The target is a tetratricopeptide repeat protein from Polyangium.

Target sequence: MRANLGVREERTVHRPEGELDPIEGLIYRARKLRRRGDTRGAIVLLRQACSQDEWRARTFTLLGALLSEVGRHDEAAVALAHARWLRQRAGEGPRAEVTARLLEAELRSC

Starting nanobody, numbered sequentially along the chain: QVQLVESGGGLVQAEGSLRLSCLVSGDSFNAPIHGWYRQAPGKQREFVARIFFYGFTDYADSVRGRFTISKDNSKKTLYLQMGSLQPEDTAVYYCRLSDRGSYWGQGTQVTVSS

Computed backbone of the complex, before any changes:
């Protein structure tokens, strides 16, 4: 059976299921800004996401990655250190180890 | 119960400096995250600075290089040293402790005149 995609379906920006989660909404918007080249705006939104829930390691990992991409390695290290600590507290050993390696790379780039 | 009392706000000319203090009473000064937030008229409260229990500090882009967060465990006091102040720094500044939940102070007004 062939899906017949209407104009609205083809041109509608699909919002993720995370619209009921304000943090995932901010992450989604930050990614859109980054794709348009507005990296400064994306960093602002990711910091807002981190501020709304300082206990979600994913937001700090994403912030760290973006800061690293723009060469702000000292700030990236701060975000990744917090993400590693959160993952250690949550018993997520493999993720904490990956985060530790990313942190070490940032500290070498300072 | 935890109470947070900010002080040190006031009126200052552009390029001036202020030091805000947040005295913490009760048992929660050892919360893992201490921070400062601010709210300008008609705007949402925004992050300014935080210090993690392991010593790292983090700052909003708009204040990085101008503001310094610190704490004195013996006085149970969190500080925000604000330098090179500009009119856009005008806001009510709030102290925050985060330990899964959040404790907020009542705020101190900072007004920067041109």
């Amino acid at each position: 059976m062939r899906a017949n995609l209407g104009v609205r379906e083809e041109r509608t920006v699909h919002r993720p299921e995370g619209e009921l989660d304000p943090i995932e909404g901010l992450i989604y918007r930050a990614r859109k800004l980054r794709r348009r080249g507005d990296t400064r705006g994306a960093i602002v939104l990711l910091r807002q996401a981190c501020s709304q829930d300082e206990w979600r390691a994913r937001t700090f990992t994403l912030l760290g990655a973006l800061l690293s991409e723009v060469g702000r390695h000292d700030e990236a290290a701060v975000a990744l250190a917090h993400a590693r600590w959160l993952r250690q507290r949550a018993g997520e050993g493999p993720r904490a180890e990956v985060t530790a390696r990313l942190l070490e790379a940032e500290l070498r780039s300072c | 119960q935890v109470q947070l009392v900010e002080s040190g706000g006031g009126l200052v000319q552009a390029e001036g400096s202020l030091r805000l203090s947040c005295l913490v009473s009760g048992d929660s000064f050892n919360a893992p995250i201490h921070g400062w937030y601010r709210q300008a008229p008609g705007k949402q409260r925004e992050f300014v600075a935080r210090i993690f229990f392991y010593g790292f500090t983090d700052y909003a882009d708009s204040v990085r290089g101008r503001f310094t967060i610190s704490k004195d465990n013996s006085k149970k006091t969190l500080y925000l040293q604000m330098g090179s102040l500009q009119p856009e720094d005008t806001a009510v500044y709030y102290c925050r402790l985060s330990d899964r939940g959040s404790y907020w102070g009542q705020g101190t007004q900072v007004t920067v005149s041109s």

All structures and effects described here come from a structural model and are predictions, untested by experiment.

In the first step, binding with S98->D/R100->L is predicted to worsen relative to the template, the best design so far. In the binder's CDR3, S98 hydrogen-bonds to target E54 and W55, while R100 rests against W55 near the like charge of target R89. The variant cannot be placed reliably on the target. Aspartate beside E54 may introduce repulsion, but the paired mutations cannot be judged separately.

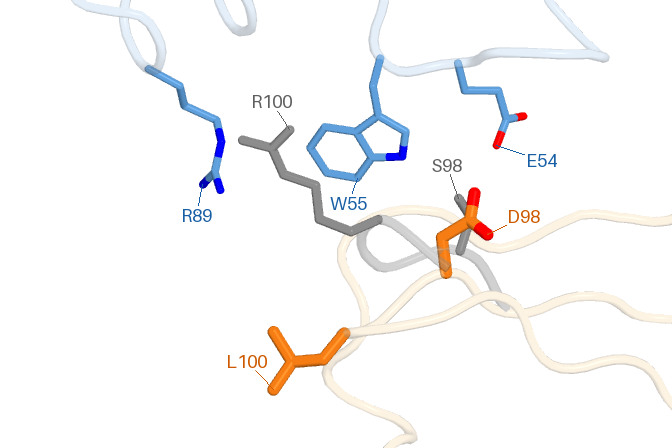
S98->D/R100->L near target E54, W55 and R89, with old side chains in gray, new ones in orange and target residues in blue. Here and below, any dashes link polar atoms that lie close in one sampled model; the text goes by what most predictions agree on, which may be fewer bonds.

Carrying R96->N, the modelled complex appears less stable than the template. R96, also in CDR3, forms a salt bridge with E54 in a target loop. Asparagine is shorter and neutral, so losing this charge pair is a likely reason that no dependable binding arrangement emerges.

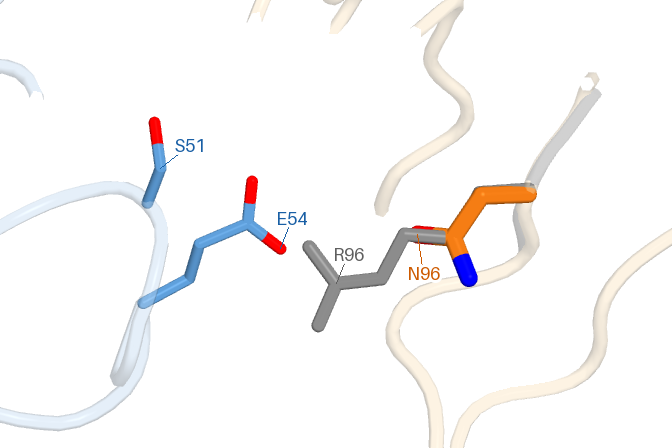
R96->N with target S51 and E54.

The F52->R/S98->V variant's predicted affinity falls sharply, and its position on the target is uncertain. In the template, F52 of CDR2 packs against H82 on a target helix. Arginine replaces that flat ring with a flexible, charged chain, while valine removes the hydroxyl that binder S98 offers to target E54 and W55. Either change could be responsible.

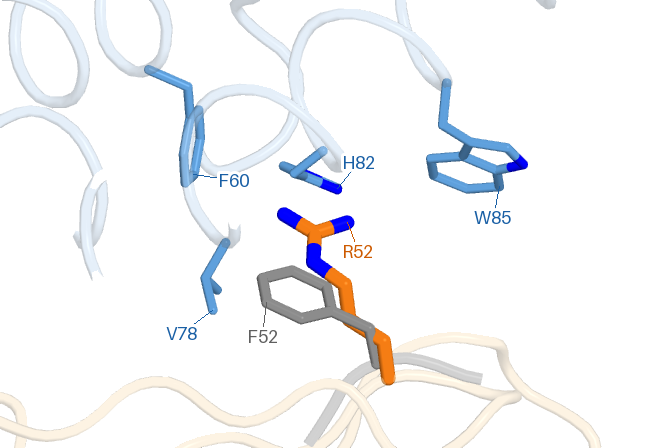
F52->R among target F60, V78, H82 and W85.

With P32->V/I33->Y, modelled binding weakens greatly. These CDR1 residues lie against the target's rings: P32 touches W55 and W85, and I33 touches W55 and H82 as well as E54. Valine gives up proline's backbone constraint, and tyrosine needs more room than isoleucine. Either might spoil the fit, although the variant yields no trustworthy structure to show how.

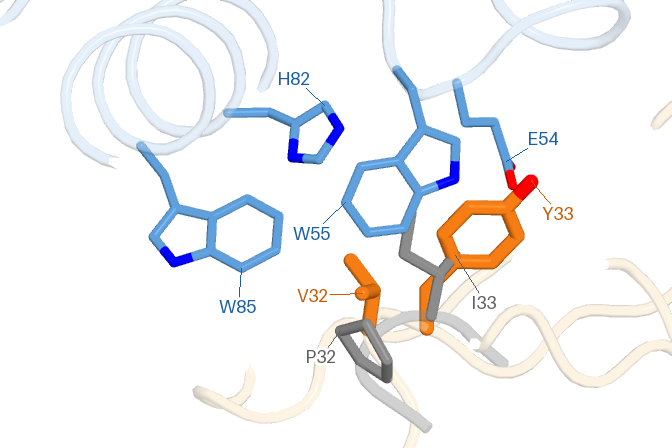
P32->V/I33->Y with target E54, W55, H82 and W85.

Binding after N30->S/D99->G is predicted to be much stronger, and this variant becomes the template. Position 30 in CDR1 makes no lasting target contact with either side chain. In CDR3, D99 only grazes target W55, whereas G99 forms a backbone hydrogen bond to it. Binder R96 also gains a hydrogen bond to the backbone of target S51, while binder D58 loses its packing against target V78.

Glycine may let the loop settle more comfortably, and it removes a negative charge from a loop that faces target E54. Since the two mutations arrive together, however, neither can take the credit alone.

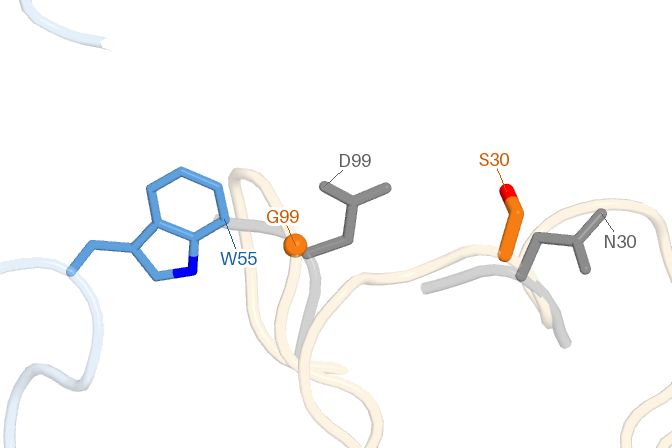
N30->S/D99->G with target W55.

Binding with A31->E is expected to worsen considerably. A31 in CDR1 has no persistent contact with the target, yet the variant finds no convincing placement. The contacts do not explain this, though a larger, charged residue might disturb the neighbouring binder residues P32 and I33.

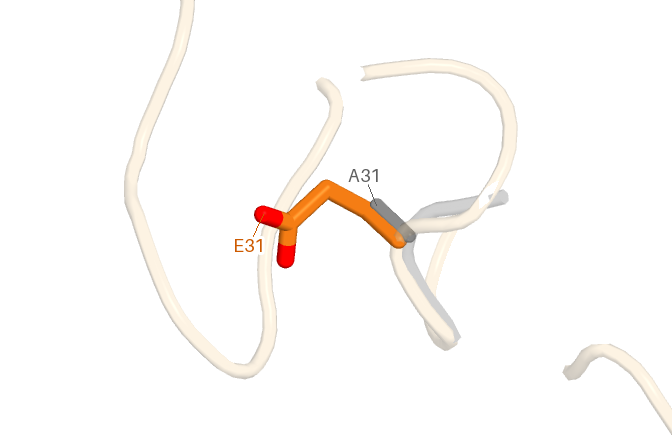
A31->E, with no target residue near enough to be drawn.

Carrying Y59->E, the computed complex appears far less stable than the template. Y59 in CDR2 only brushes target R47. Glutamate might seem a natural partner for arginine, but no reliable complex results. Perhaps the tyrosine ring supports the nanobody's own structure, or another acid between binder D58 and D61 is unfavorable.

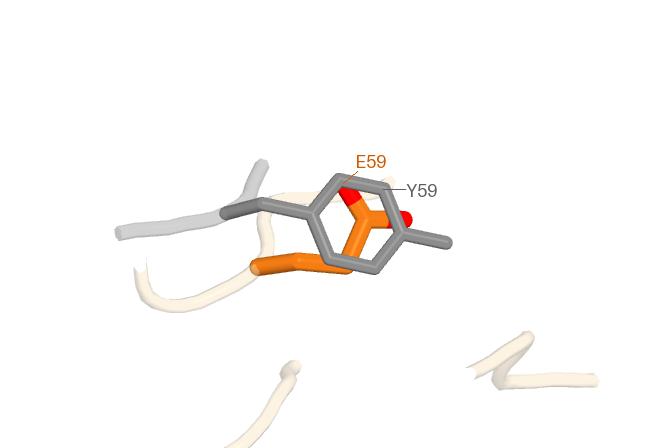
Y59->E, with no target residue within drawing range.

The F56->K variant's affinity is predicted to drop steeply. F56 in CDR2 covers V78 and A81, a small hydrophobic patch on a target helix. Lysine would bring a charge to side chains that cannot compensate for it, which may explain why the model cannot settle on an arrangement.

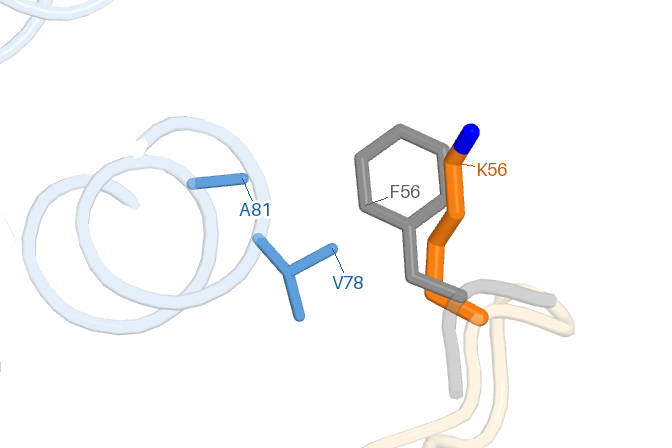
F56->K beside target V78 and A81.

With S102->I, predicted binding improves, and the mutation joins the template. Neither serine nor isoleucine at this CDR3 position holds a steady contact with the target. Elsewhere, binder framework residue F47 gains packing against target R47, and binder G99 loses its backbone hydrogen bond to target W55. The benefit may be indirect, through the shape of the loop, but the contacts give no clear cause.

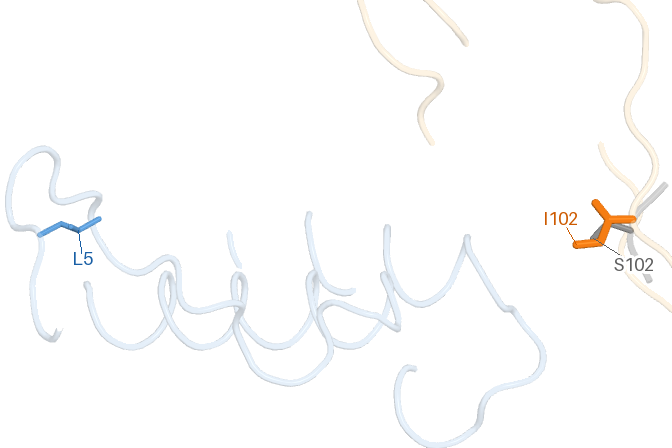
S102->I with target L5.

Binding after S98->I is computed to be much weaker, with no well-defined complex. Here the binder's serine is changed on its own. Isoleucine is bulkier and cannot reproduce its side-chain hydrogen bonding at target E54 and W55. Together with the earlier variants containing aspartate and valine, this suggests that the site favors a small, neutral, polar residue.

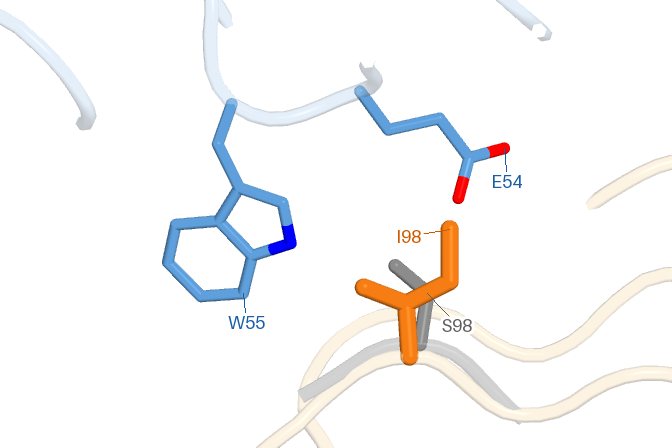
S98->I facing target E54 and W55.

Binding with R50->Y/G99->M is predicted to worsen markedly. R50 in CDR2 hydrogen-bonds to target S51, and both packs against and forms a salt bridge with target E54. G99 now only skims target W55. Tyrosine removes the positive charge and methionine adds bulk to CDR3, but the variant's placement is too uncertain to tell their effects apart.

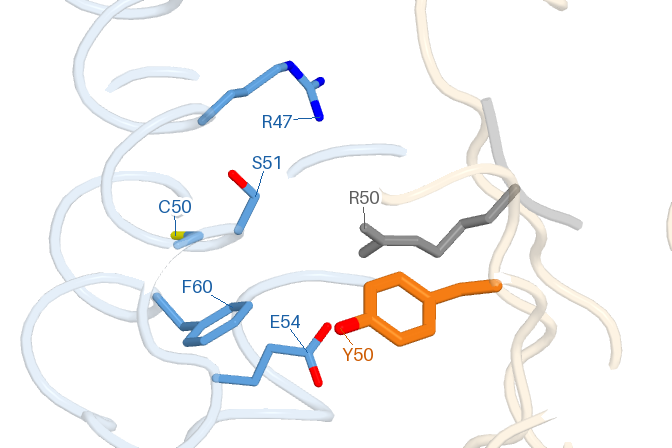
R50->Y among target R47, C50, S51, E54 and F60.

Carrying G99->L, the modelled complex appears much less stable than the template. L99 does make a backbone hydrogen bond to target W55, and binder Y54 gains packing on target A81. In exchange, binder S98 loses its hydrogen bond to W55, and target R47 loses both the packing of binder F47 and a backbone hydrogen bond from binder Y59.

A large side chain at position 99 seems to shift the binder at the expense of other contacts. The backbone bond to W55 is evidently not enough to make a design better.

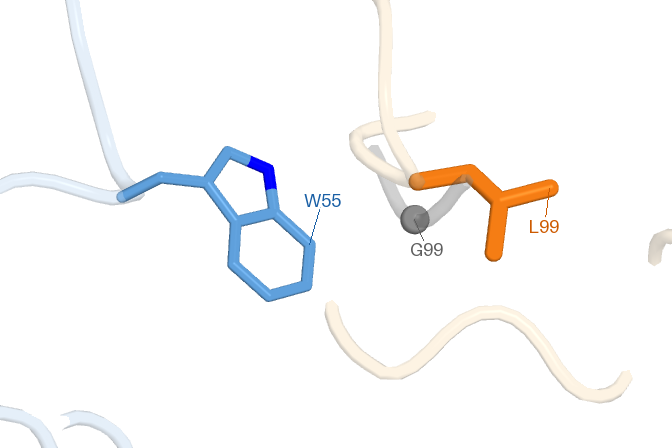
G99->L beside target W55, with the earlier binder laid onto the new pose.

The F56->K variant's predicted affinity again decreases greatly, this time on the template containing I102. The binder's phenylalanine still packs against target V78 and A81, and the lysine variant again lacks a reliable placement. The repeat supports the inference that this patch suits a nonpolar partner.

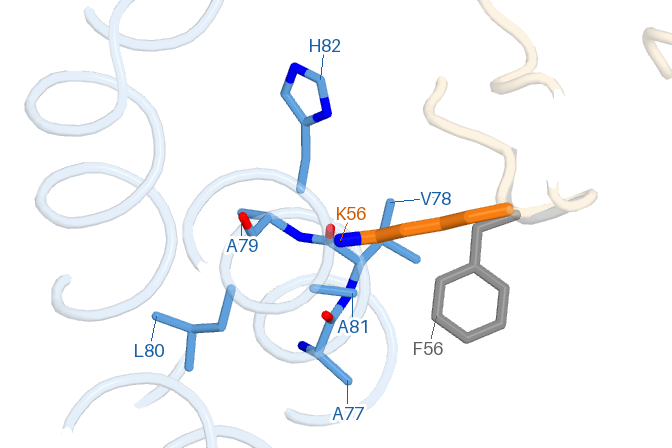
F56->K against the target stretch from A77 to H82, including V78 and A81.

With R50->Y alone, modelled binding weakens severely and no credible complex forms. This mutation is therefore costly even without G99->M. Tyrosine can donate a hydrogen bond, but it cannot replace the salt bridge to target E54, and its rigid ring may fit poorly where arginine reaches both E54 and S51.

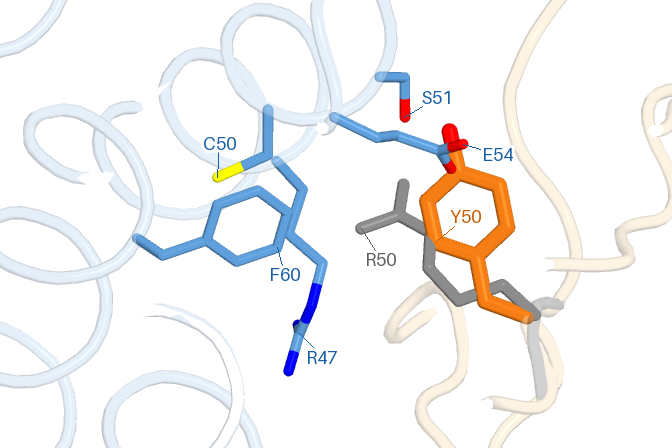
R50->Y near target S51 and E54, with R47, C50 and F60 also drawn.

Binding after I33->K is expected to be far weaker. In the current template, I33 packs against target E54 and H82. Lysine could in principle pair with E54, but the model finds no dependable arrangement. Binder R50 and R96 already serve that acid, and position 33 probably needs compact hydrophobic packing, a reading that also fits the earlier tyrosine variant.

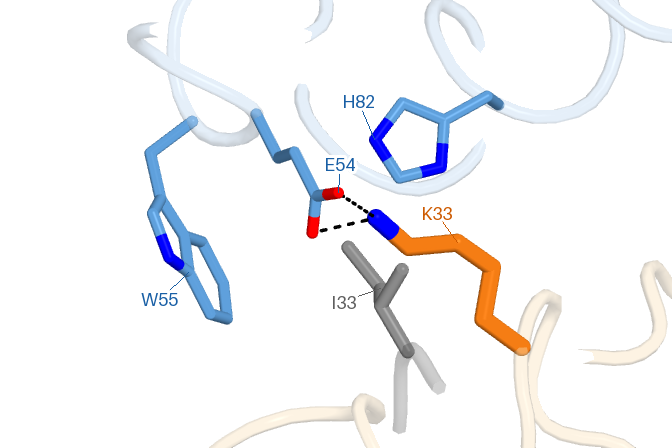
I33->K with target E54, W55 and H82.

Binding with R96->G is predicted to worsen drastically, leaving the binder's position unresolved. Glycine removes the side chain that forms a salt bridge with target E54 and a hydrogen bond to the backbone of target S51. As with asparagine, the likely lesson is that arginine's reach and charge matter here.

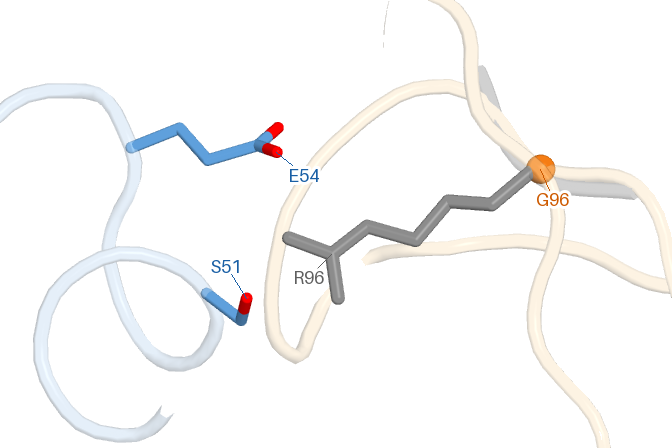
R96->G with target S51 and E54.

Carrying F56->L, the computed complex appears more stable than the template, and the mutation is kept. Leucine retains the packing on target V78 but gives up that on A81, while binder F47 gains packing against target S51. Unlike lysine, leucine preserves the position's nonpolar character, and its smaller size may let the neighbouring surfaces sit together better. An aromatic ring does not seem necessary.

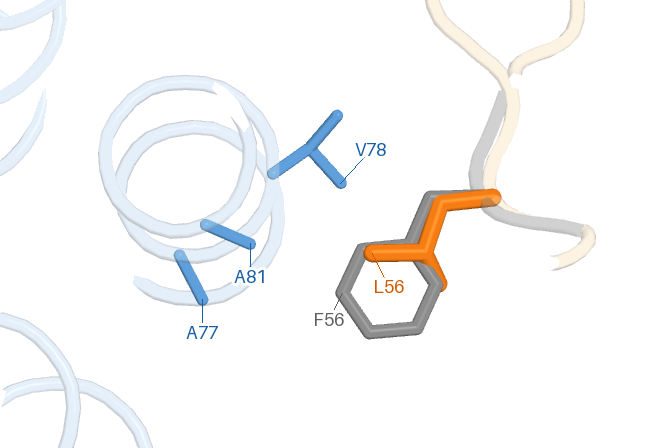
F56->L beside target A77, V78 and A81.

The T57->F variant's predicted affinity decreases substantially. At this CDR2 position, threonine and phenylalanine alike make only glancing contact with target V78, and binder F47 loses its packing on target S51. The added ring thus gains no useful contact and may nudge the binder out of place, although this small change in contacts hardly explains so large a loss.

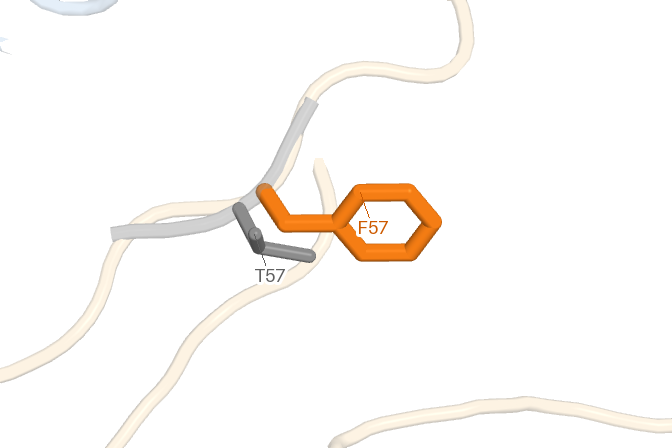
T57->F, with no target residue close enough to appear.

The best design overall carries N30->S/F56->L/D99->G/S102->I. It is predicted to bind much more strongly than the starting nanobody, and its interface is modelled with confidence.

Final sequence: QVQLVESGGGLVQAEGSLRLSCLVSGDSFSAPIHGWYRQAPGKQREFVARIFFYGLTDYADSVRGRFTISKDNSKKTLYLQMGSLQPEDTAVYYCRLSGRGIYWGQGTQVTVSS

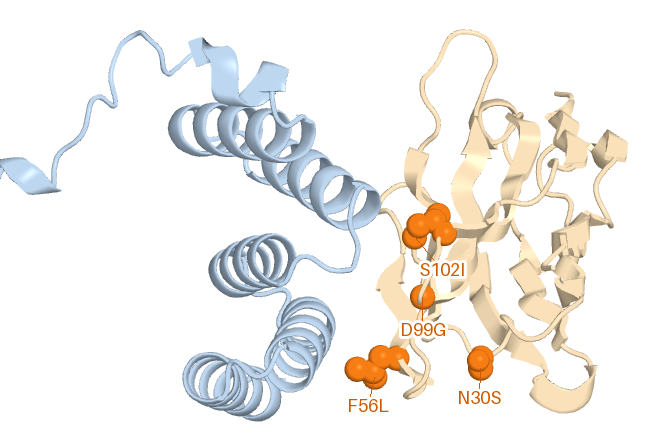
The whole final complex, with the target in pale blue, the binder in pale orange and side chains that differ from the start as orange spheres.

For this target, the predictions favor a binder that surrounds target E54 with positive charge and hydrogen bonds. Binder R50 and R96 supply the salt bridges and also hydrogen-bond to target S51. The small hydroxyl of binder S98 links target E54 and W55, and framework Y37 adds a further hydrogen bond to E54.

The target's W55, V78, H82 and W85 are best met by well-fitted nonpolar and aromatic side chains: binder P32 and I33 in CDR1, and F52, F53, Y54 and L56 in CDR2. Binder F47 packs on target R47 and S51. Salt bridges from binder D58 to target R47, D61 to R47 and R72, and R64 to E75 complete the modelled interface, although no step tests these binder residues directly.

The predictions also favor glycine at binder position 99 and isoleucine at 102, despite their scant direct contact. They argue against replacing R50 or R96, putting lysine at 33 or 56, adding bulk at 57, 98 or 99, and introducing glutamate at 31 or 59.